Side-chain swaps in a nanobody against ribosomal protein L19 from Chlorophyta

The nanobody covers a surface of Chlorophyta ribosomal protein L19 formed by the N-terminal helix, the loop that follows it, and the strand at the C-terminus. Exposed aliphatic side chains lie there among charged ones. The structures are computed, and every effect on binding comes from a model's assessment of the interface, with nothing measured.

Target sequence: MSLALLVKDIEDRQLKEGLPEVKVGDTVKLNVFFPGAKDKTSKSKKRTQAYTGTIVAKRGAGVNTTITVRRVSRGVGVERIFPLHSPELESITLV

Starting nanobody: DVQLVESGGGLVQAGGSLRVSCAASGRTSSINIMGWFRQAPGKEREFVAAILWRSGGTYYADSVKGRFTISRDSAKNTVYLQMNSLKPEDTAVYYCAAIRLTYHPGRRGVDAEVYWGQGTQVTVSS

Co-folded model of the target and the binder:
Amino acid sequence: MSLALLVKDIEDRQLKEGLPEVKVGDTVKLNVFFPGAKDKTSKSKKRTQAYTGTIVAKRGAGVNTTITVRRVSRGVGVERIFPLHSPELESITLV
Amino acid sequence: DVQLVESGGGLVQAGGSLRVSCAASGRTSSINIMGWFRQAPGKEREFVAAILWRSGGTYYADSVKGRFTISRDSAKNTVYLQMNSLKPEDTAVYYCAAIRLTYHPGRRGVDAEVYWGQGTQVTVSS
């Protein structure tokens, strides 16, 4: 079994078990697509904004799972709720 | 940004046991999987065992199932491979791997970034 096959097997298993493996207290980096791609879908796929913060809540199950991610920006605390499996979320990585 | 140090390799007679260890340091909070690969002379590096860091789920190559056990000590950021009933065919350099995964919901896939240790030699004499 190669590394690529191992990763694919884990990918298949994680899709079954509700990816990604995150919990309250984790720091995560989210890349989120900019809204408003009218007729130029390829442009929206290339434009993302990073949102890095700490998960303070995880709610729901399966495809409906959401996380609330808190960050401090220039001295102001903000929280944002992300549907974990939304196509508007380009990527999520533990930090 | 992750450093891996293997230890515990050596010479052992066939039928014997050996435990190898891998300690991770650096930015370890982002690592999703730790595991072991091995490379015998003249062969490609092959998968041996892996453990999902958070859940404890384990994976084994068919050639080692029932003989090898992967485990972890989360407090020490250390993964272990207990190798029992060793055969001459298990002779190889054993490499520790740490794997960071990035999940992409839109395409429902993952990308992997892999960090490797320098390896520890295991030699099984007949």
């Amino acid at each position: 079994m190669s590394l690529a096959l191992l990763v694919k097997d884990i990918e298949d298993r994680q899709l079954k078990e509700g990816l990604p493996e995150v919990k309250v207290g984790d720091t995560v980096k989210l890349n989120v697509f900019f809204p408003g791609a009218k007729d130029k879908t390829s442009k929206s796929k290339k434009r993302t904004q990073a949102y890095t913060g700490t998960i303070v809540a995880k709610r729901g199950a399966g495809v409906n799972t959401t996380i609330t991610v808190r960050r401090v920006s220039r001295g102001v605390g903000v929280e944002r709720i992300f549907p974990l499996h939304s196509p508007e979320l380009e990527s999520i990585t533990l930090v | 940004d992750v450093q891996l140090v293997e230890s515990g390799g050596g010479l052992v007679q066939a039928g014997g046991s050996l435990r190898v260890s891998c300690a991770a340091s650096g930015r370890t909070s982002s690592i999703n999987i730790m595991g072991w690969f091995r490379q015998a002379p003249g062969k490609e590096r092959e998968f041996v065992a892996a453990i999902l860091w958070r859940s404890g789920g384990t994976y084994y190559a068919d050639s080692v199932k029932g003989r090898f056990t992967i485990s972890r000590d989360s407090a020490k950021n250390t993964v272990y491979l207990q190798m029992n009933s060793l055969k001459p065919e298990d002779t190889a350099v054993y490499y520790c791997a740490a794997i960071r995964l990035t999940y992409h919901p839109g395409r429902r896939g993952v990308d992997a970034e892999v960090y490797w240790g320098q390896g520890t030699q295991v030699t099984v004499s007949s």

Residues are numbered sequentially along each chain, without an antibody numbering scheme. All swaps are in the nanobody. Each step modifies the working design, the best so far, and is compared with it.

The first step is L101R+Y103Q, in CDR3. L101 grazes target I10, I92 and T93, while Y103 lies against target L19, P20 and H85, hydrogen-bonds to H85 and pairs its backbone with I92. Predicted affinity decreases sharply. No reliable binding mode emerges, perhaps because polar side chains suit this largely nonpolar patch poorly.

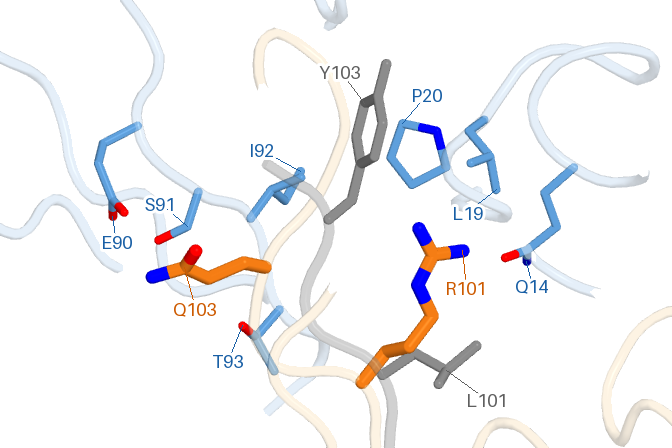
Y103Q+L101R laid onto the earlier design's pose near target L19, P20 and I92, with old side chains gray, new ones orange and target residues blue. Throughout, dashed lines are the polar contacts of just the one model drawn; the text follows the consensus of the predictions, so the two can differ.

In L52W+R100N, CDR2 residue L52 starts without a steady contact, and CDR3 residue R100 rests on target T93. The variant is predicted to bind far more tightly and becomes the working design. W52 reaches target I10 and L19, whereas N100 only brushes T93 and L94. The large indole plausibly buries hydrophobic surface that leucine could not span, although the swaps are not separated.

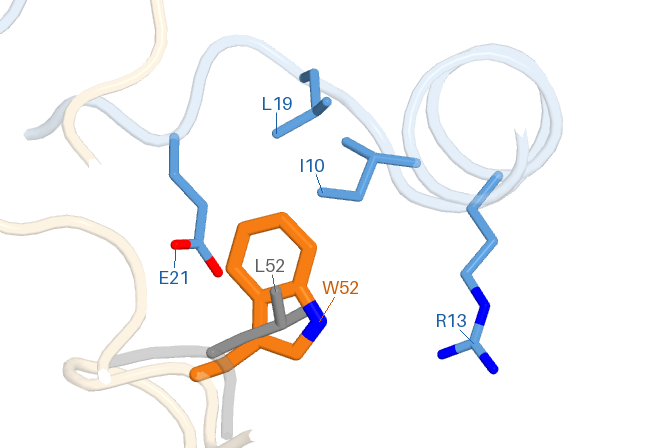
L52W beside target I10, R13, L19 and E21.

N32V+W52L changes CDR1 residue N32, at the edge of target L94, and takes the tryptophan off I10 and L19. A large decrease in predicted affinity follows. V32 remains peripheral and L52 hardly reaches target I10. Since N100 is still present, this suggests that the tryptophan contributes to the preceding gain.

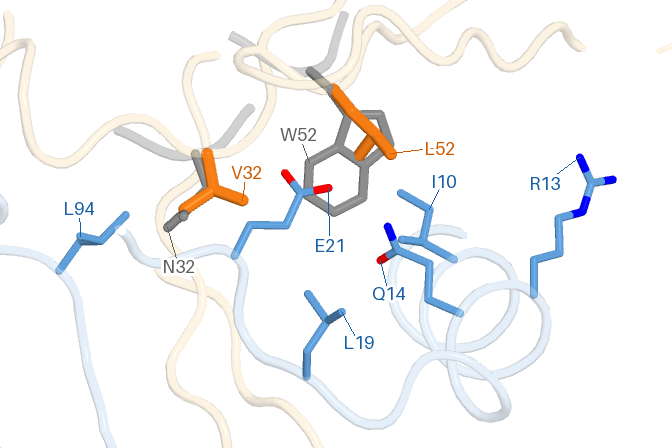
W52L+N32V with target I10, L19 and L94.

I33T+N100S alters I33 in CDR1, which sits against target I10, and N100, which skims T93 and L94. This variant is predicted to bind much more weakly. Its placement is too uncertain to read contacts from, but a smaller, polar threonine may cover the target's helix less well.

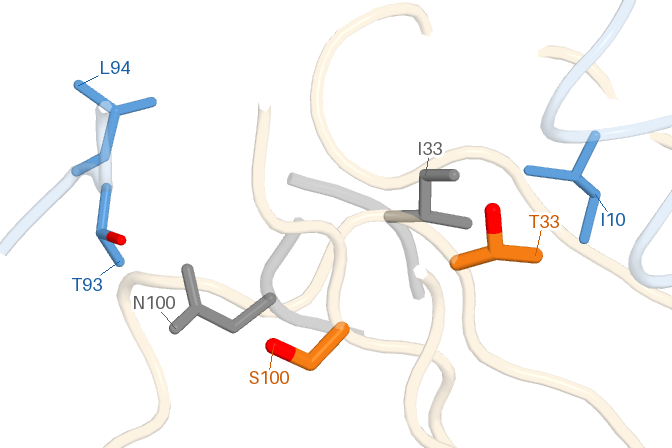
I33T+N100S near target I10, T93 and L94.

Next comes R54K+Y103F. In CDR2, R54 forms a salt bridge with target D26 but lies close to the like-charged K23. Y103 contacts target Q14, L19, P20, H85 and I92. Predicted affinity increases, and both swaps are kept. K54 preserves the salt bridge and leans on target E21, possibly easing repulsion from K23. F103 retains Q14, L19, P20 and the backbone pairing with I92, so the tyrosine's hydrogen bond to H85 appears dispensable.

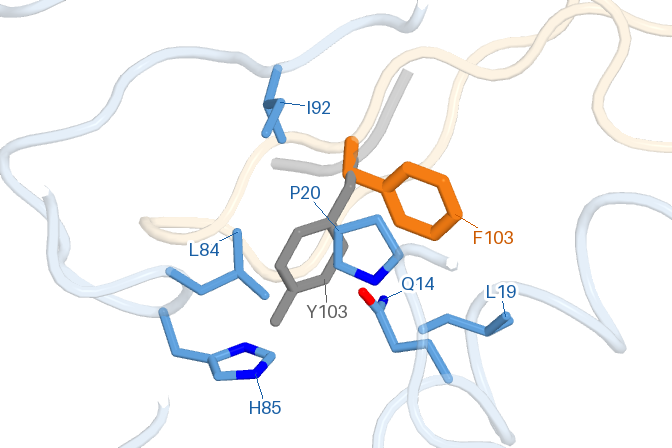
Y103F among target Q14, L19, P20, H85 and I92.

K54R+G109R replaces the lysine bridging to target D26 and a CDR3 glycine lying lightly against E11 and Q14. The pair is predicted to bind more weakly, despite new salt bridges from R109 to target E11 and from nanobody R107 to target E90. R54 again approaches the positive charge of target K23, and nanobody R108 loses its backbone hydrogen bond to Q14. These costs may outweigh the exposed ion pairs.

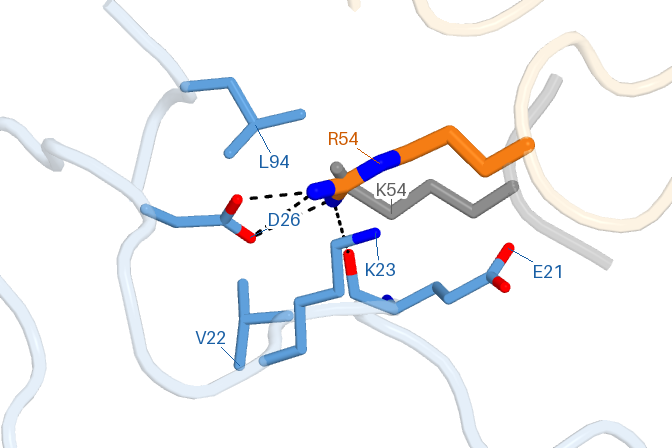
K54R with target E21, K23 and D26.

In S29R+N32D+E113K, CDR1 residue S29 hydrogen-bonds to the backbone of target V95, N32 grazes L94, and CDR3 residue E113 has no stable partner. Predicted affinity increases, and all three join the working design. The new side chains make little or no contact and do not explain the gain. Nanobody N100, however, now hydrogen-bonds to the backbone of target L94, hinting at an indirect effect.

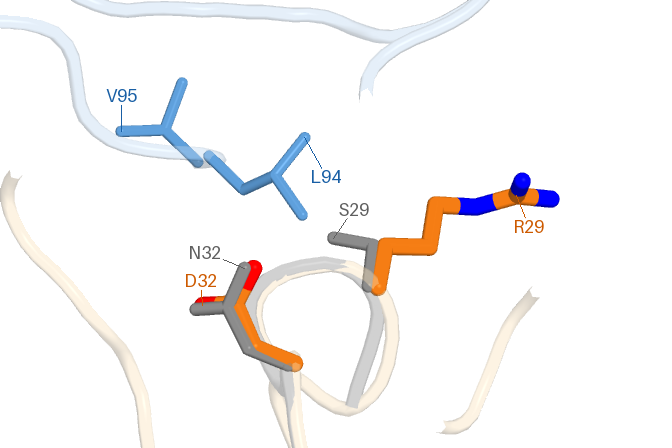
S29R+N32D beside target L94 and V95.

S30N+H104T involves S30 in CDR1, resting on target V95, and H104 in CDR3, which lies against S91 and hydrogen-bonds to the side chain and backbone of E90. Predicted affinity decreases steeply, and the complex has no dependable geometry. Threonine may be too short to reproduce histidine's bonds, though N30 could share responsibility.

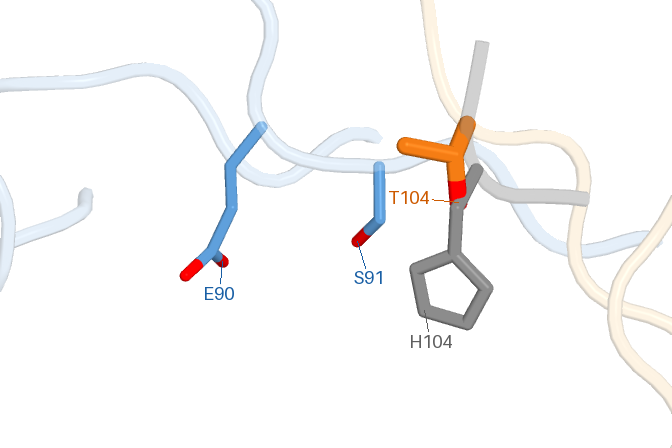
H104T next to target E90 and S91.

W52Y+F103L+H104L changes the rings that contact target I10 and L19, the Q14, L19 and P20 patch, and E90, respectively. The result is predicted to bind far more weakly. The model cannot place it with confidence, and reduced hydrophobic cover together with lost hydrogen bonding is a plausible cause.

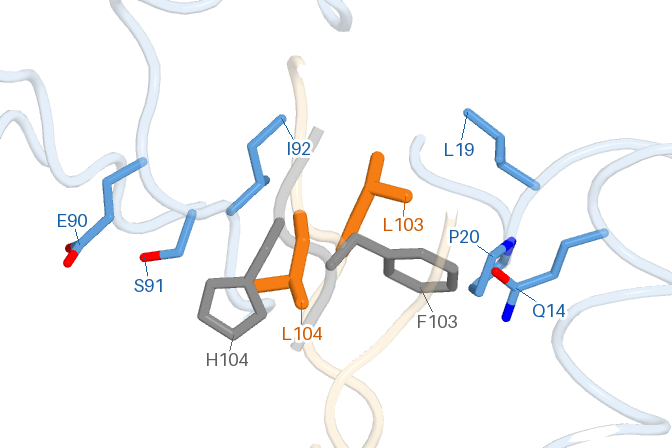
F103L+H104L near target L19, P20, E90 and S91.

I31M+S55R acts on I31 in CDR1, marginally touching target L94, and S55 in CDR2, hydrogen-bonded to E21. Predicted affinity is essentially unchanged, and the working design stays as it is. M31 remains marginal, while R55 lies along target E21 and forms a salt bridge and hydrogen bond with E17. One polar arrangement seems to substitute for another.

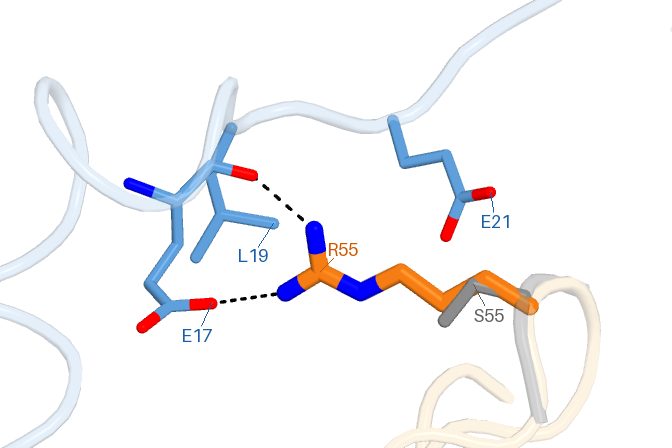
S55R with target E17, L19 and E21.

In F103L+G106S, the phenylalanine covers target Q14, L19 and P20, and the CDR3 glycine skirts S86, P87 and L89. Predicted affinity decreases. S106 meets target P87, but L103 no longer reaches Q14. Nanobody P105 also leaves target H85, and R108 loses its bond to Q14, suggesting that the loop seats less well.

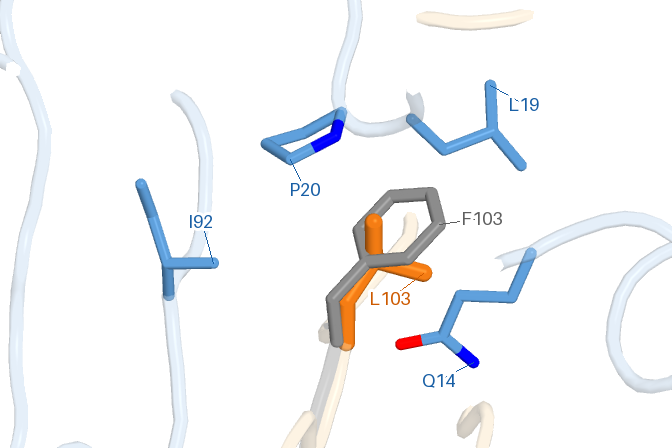
F103L against target Q14, L19, P20 and I92.

S55D+Y59Q+L101I swaps the serine bonded to target E21, a CDR2 tyrosine lying on L6, and a leucine touching I10. The design is predicted to bind much more weakly. I101 keeps its contact, but Q59 only brushes the target's helix. D55 gains a salt bridge with target R13 while sitting near the like-charged E21. Repulsion and lost aromatic packing may both contribute.

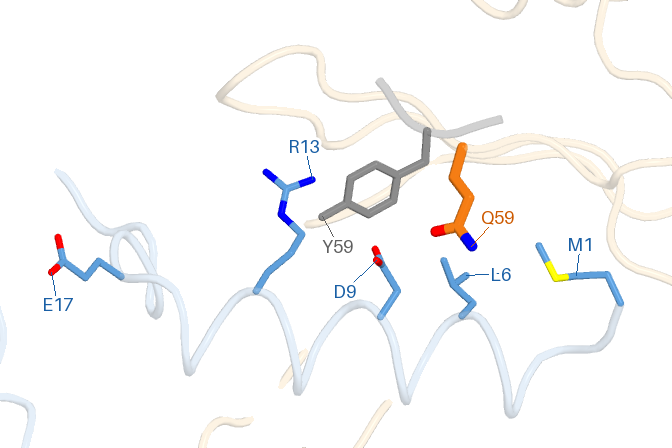
Y59Q beside target M1, L6, D9 and R13.

W52L+N100Q+H104Y alters residues contacting target I10 and L19, the L94 backbone, and E90 and S91, respectively. Here predicted affinity decreases. Q100 preserves the bond to L94, but L52 gives up I10, and Y104 lies against E90 and S91 without hydrogen-bonding. The latter two changes are the likelier causes.

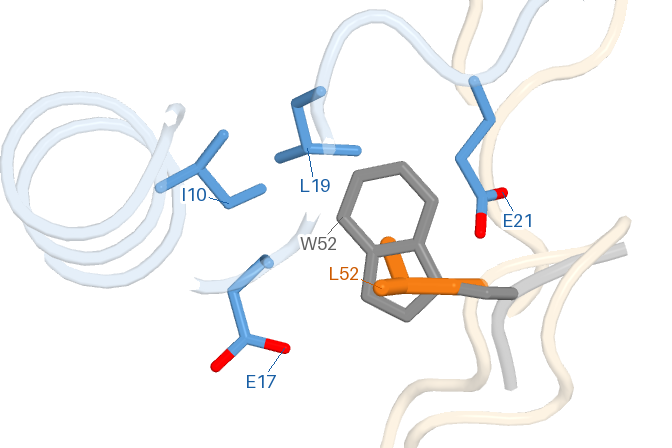
W52L near target I10, L19 and E21.

K54R+F103I revisits the lysine paired with target D26 and the ring over Q14, L19 and P20. It is predicted to bind more weakly. I103 keeps the ring's partners, yet the contacts of nanobody P105 with target H85 and of R108 with Q14 disappear. R54 again brings its charge near target K23, so both repulsion and a shifted CDR3 are possible reasons.

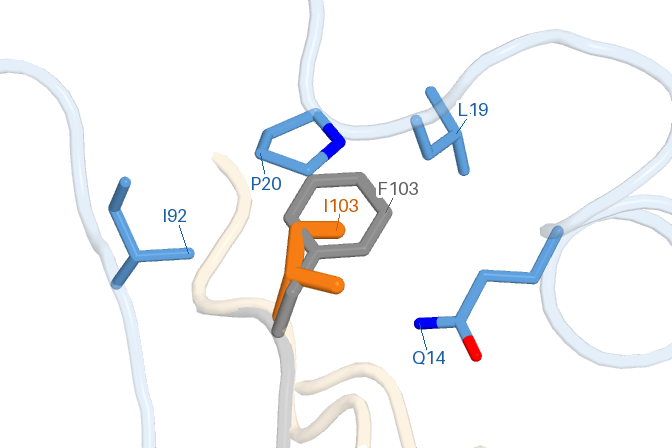
F103I with target Q14, L19, P20 and I92.

In R29Y+G109Y, the arginine is at the fringe of target L94 and V95, and the glycine at that of E11 and Q14. Predicted affinity decreases greatly. Y29 settles on V95, but Y109 adds no substantial contact. Nanobody R108 loses its bond to target Q14 and V110 leaves V7, as though bulk at 109 displaces the loop from the helix.

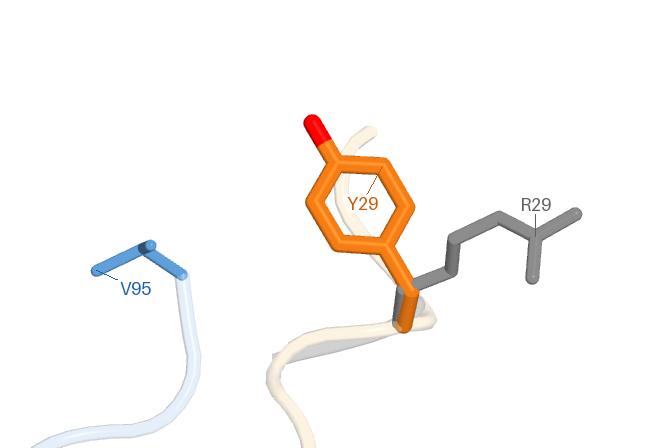
R29Y next to target V95.

T102Y+G106S replaces a CDR3 threonine hydrogen-bonded to target T93 and the glycine near P87. Much weaker binding is predicted. S106 touches target F33 and P87 and pairs its backbone with L89, but Y102 contacts T93 without the hydrogen bond. Nanobody N100 switches from target L94 to T93, so the polar network along the strand may be disturbed.

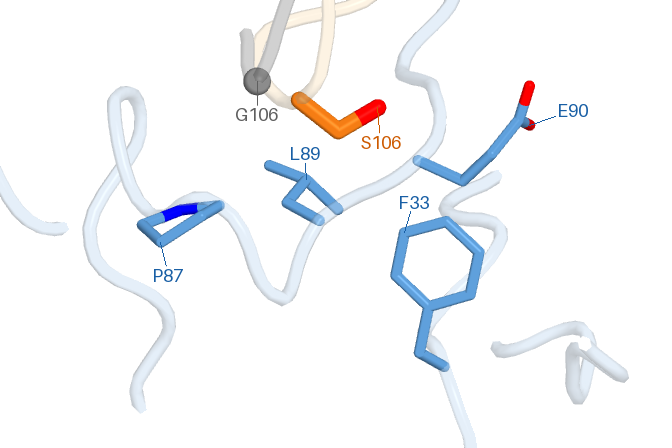
G106S among target F33, P87, L89 and E90.

I99L+F103T+G109L changes three CDR3 residues: I99 skims target L3 and L6, F103 covers Q14, L19 and P20, and G109 borders E11 and Q14. The decrease in predicted affinity is large. L99 grazes I10 and L109 meets E11, but T103 loses Q14 and L19. Nanobody H104 loses its hold on the E90 side chain and S91, and R108 its bond to Q14, consistent with a poorly anchored loop.

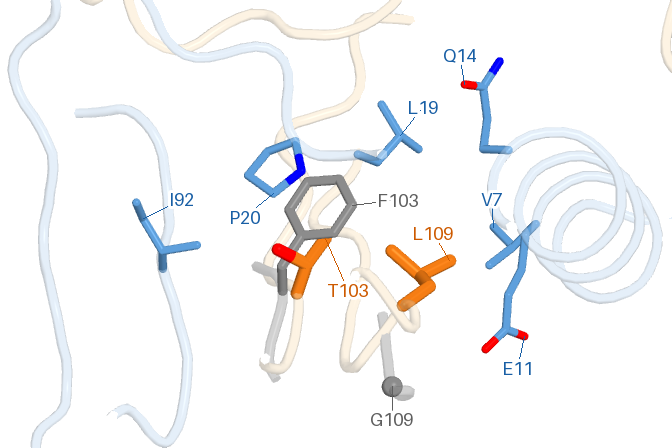
F103T+G109L with target E11, Q14, L19 and P20.

S55A+F103L removes the hydroxyl bonded to target E21 and the ring over Q14, L19 and P20. This variant is predicted to bind far more weakly. A55 scarcely reaches E21, L103 again misses Q14, and framework residue F47 of the nanobody leaves target L6. Polar and packing losses probably add together.

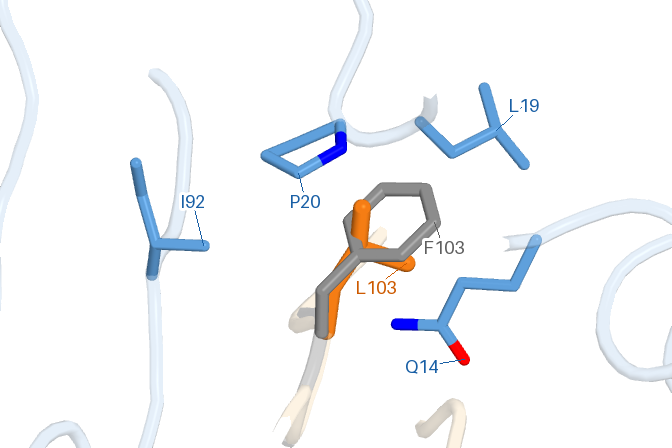
F103L beside target Q14, L19, P20 and I92.

The best design overall carries S29R+N32D+L52W+R54K+R100N+Y103F+E113K. It has a confidently modelled interface and is predicted to bind far more tightly than the starting nanobody.

Final nanobody: DVQLVESGGGLVQAGGSLRVSCAASGRTRSIDIMGWFRQAPGKEREFVAAIWWKSGGTYYADSVKGRFTISRDSAKNTVYLQMNSLKPEDTAVYYCAAINLTFHPGRRGVDAKVYWGQGTQVTVSS

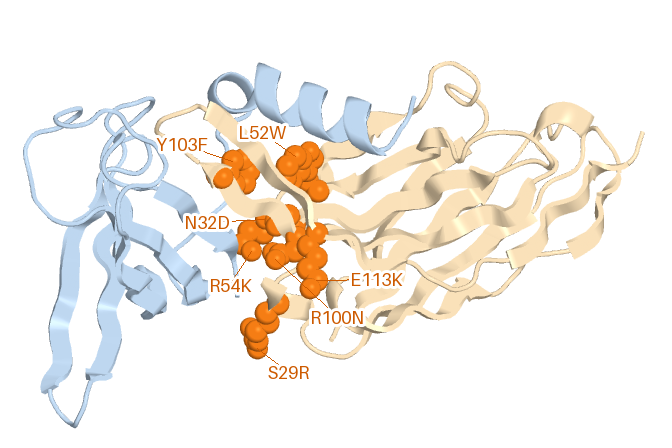
The whole final complex, with the target pale blue, the nanobody pale orange and side chains that differ from the start as orange spheres.

The predictions favor aromatic cover of the target's helix and following loop: tryptophan at nanobody position 52 across target I10 and L19, and phenylalanine or tyrosine at 103 over Q14, L19 and P20. Nanobody F37, F47, Y59, L101, V110 and V114 extend this nonpolar cover along the helix. At the target's C-terminal strand, the favored design uses hydrogen bonds, from N100 to the L94 backbone, T102 to T93, the F103 backbone to I92 and H104 to E90. Near the target's acidic D26 and E21, the predictions favor lysine at 54 and a hydrogen-bond donor at 55.

Changes disfavored by the predictions include smaller side chains at 52, nonaromatic ones at 103, arginine at 54, aspartate or alanine at 55, and replacement of H104, G106 or G109. Added salt bridges do not reliably raise predicted affinity. Because every step combines swaps, these preferences are inferences, best supported where the same pattern recurs.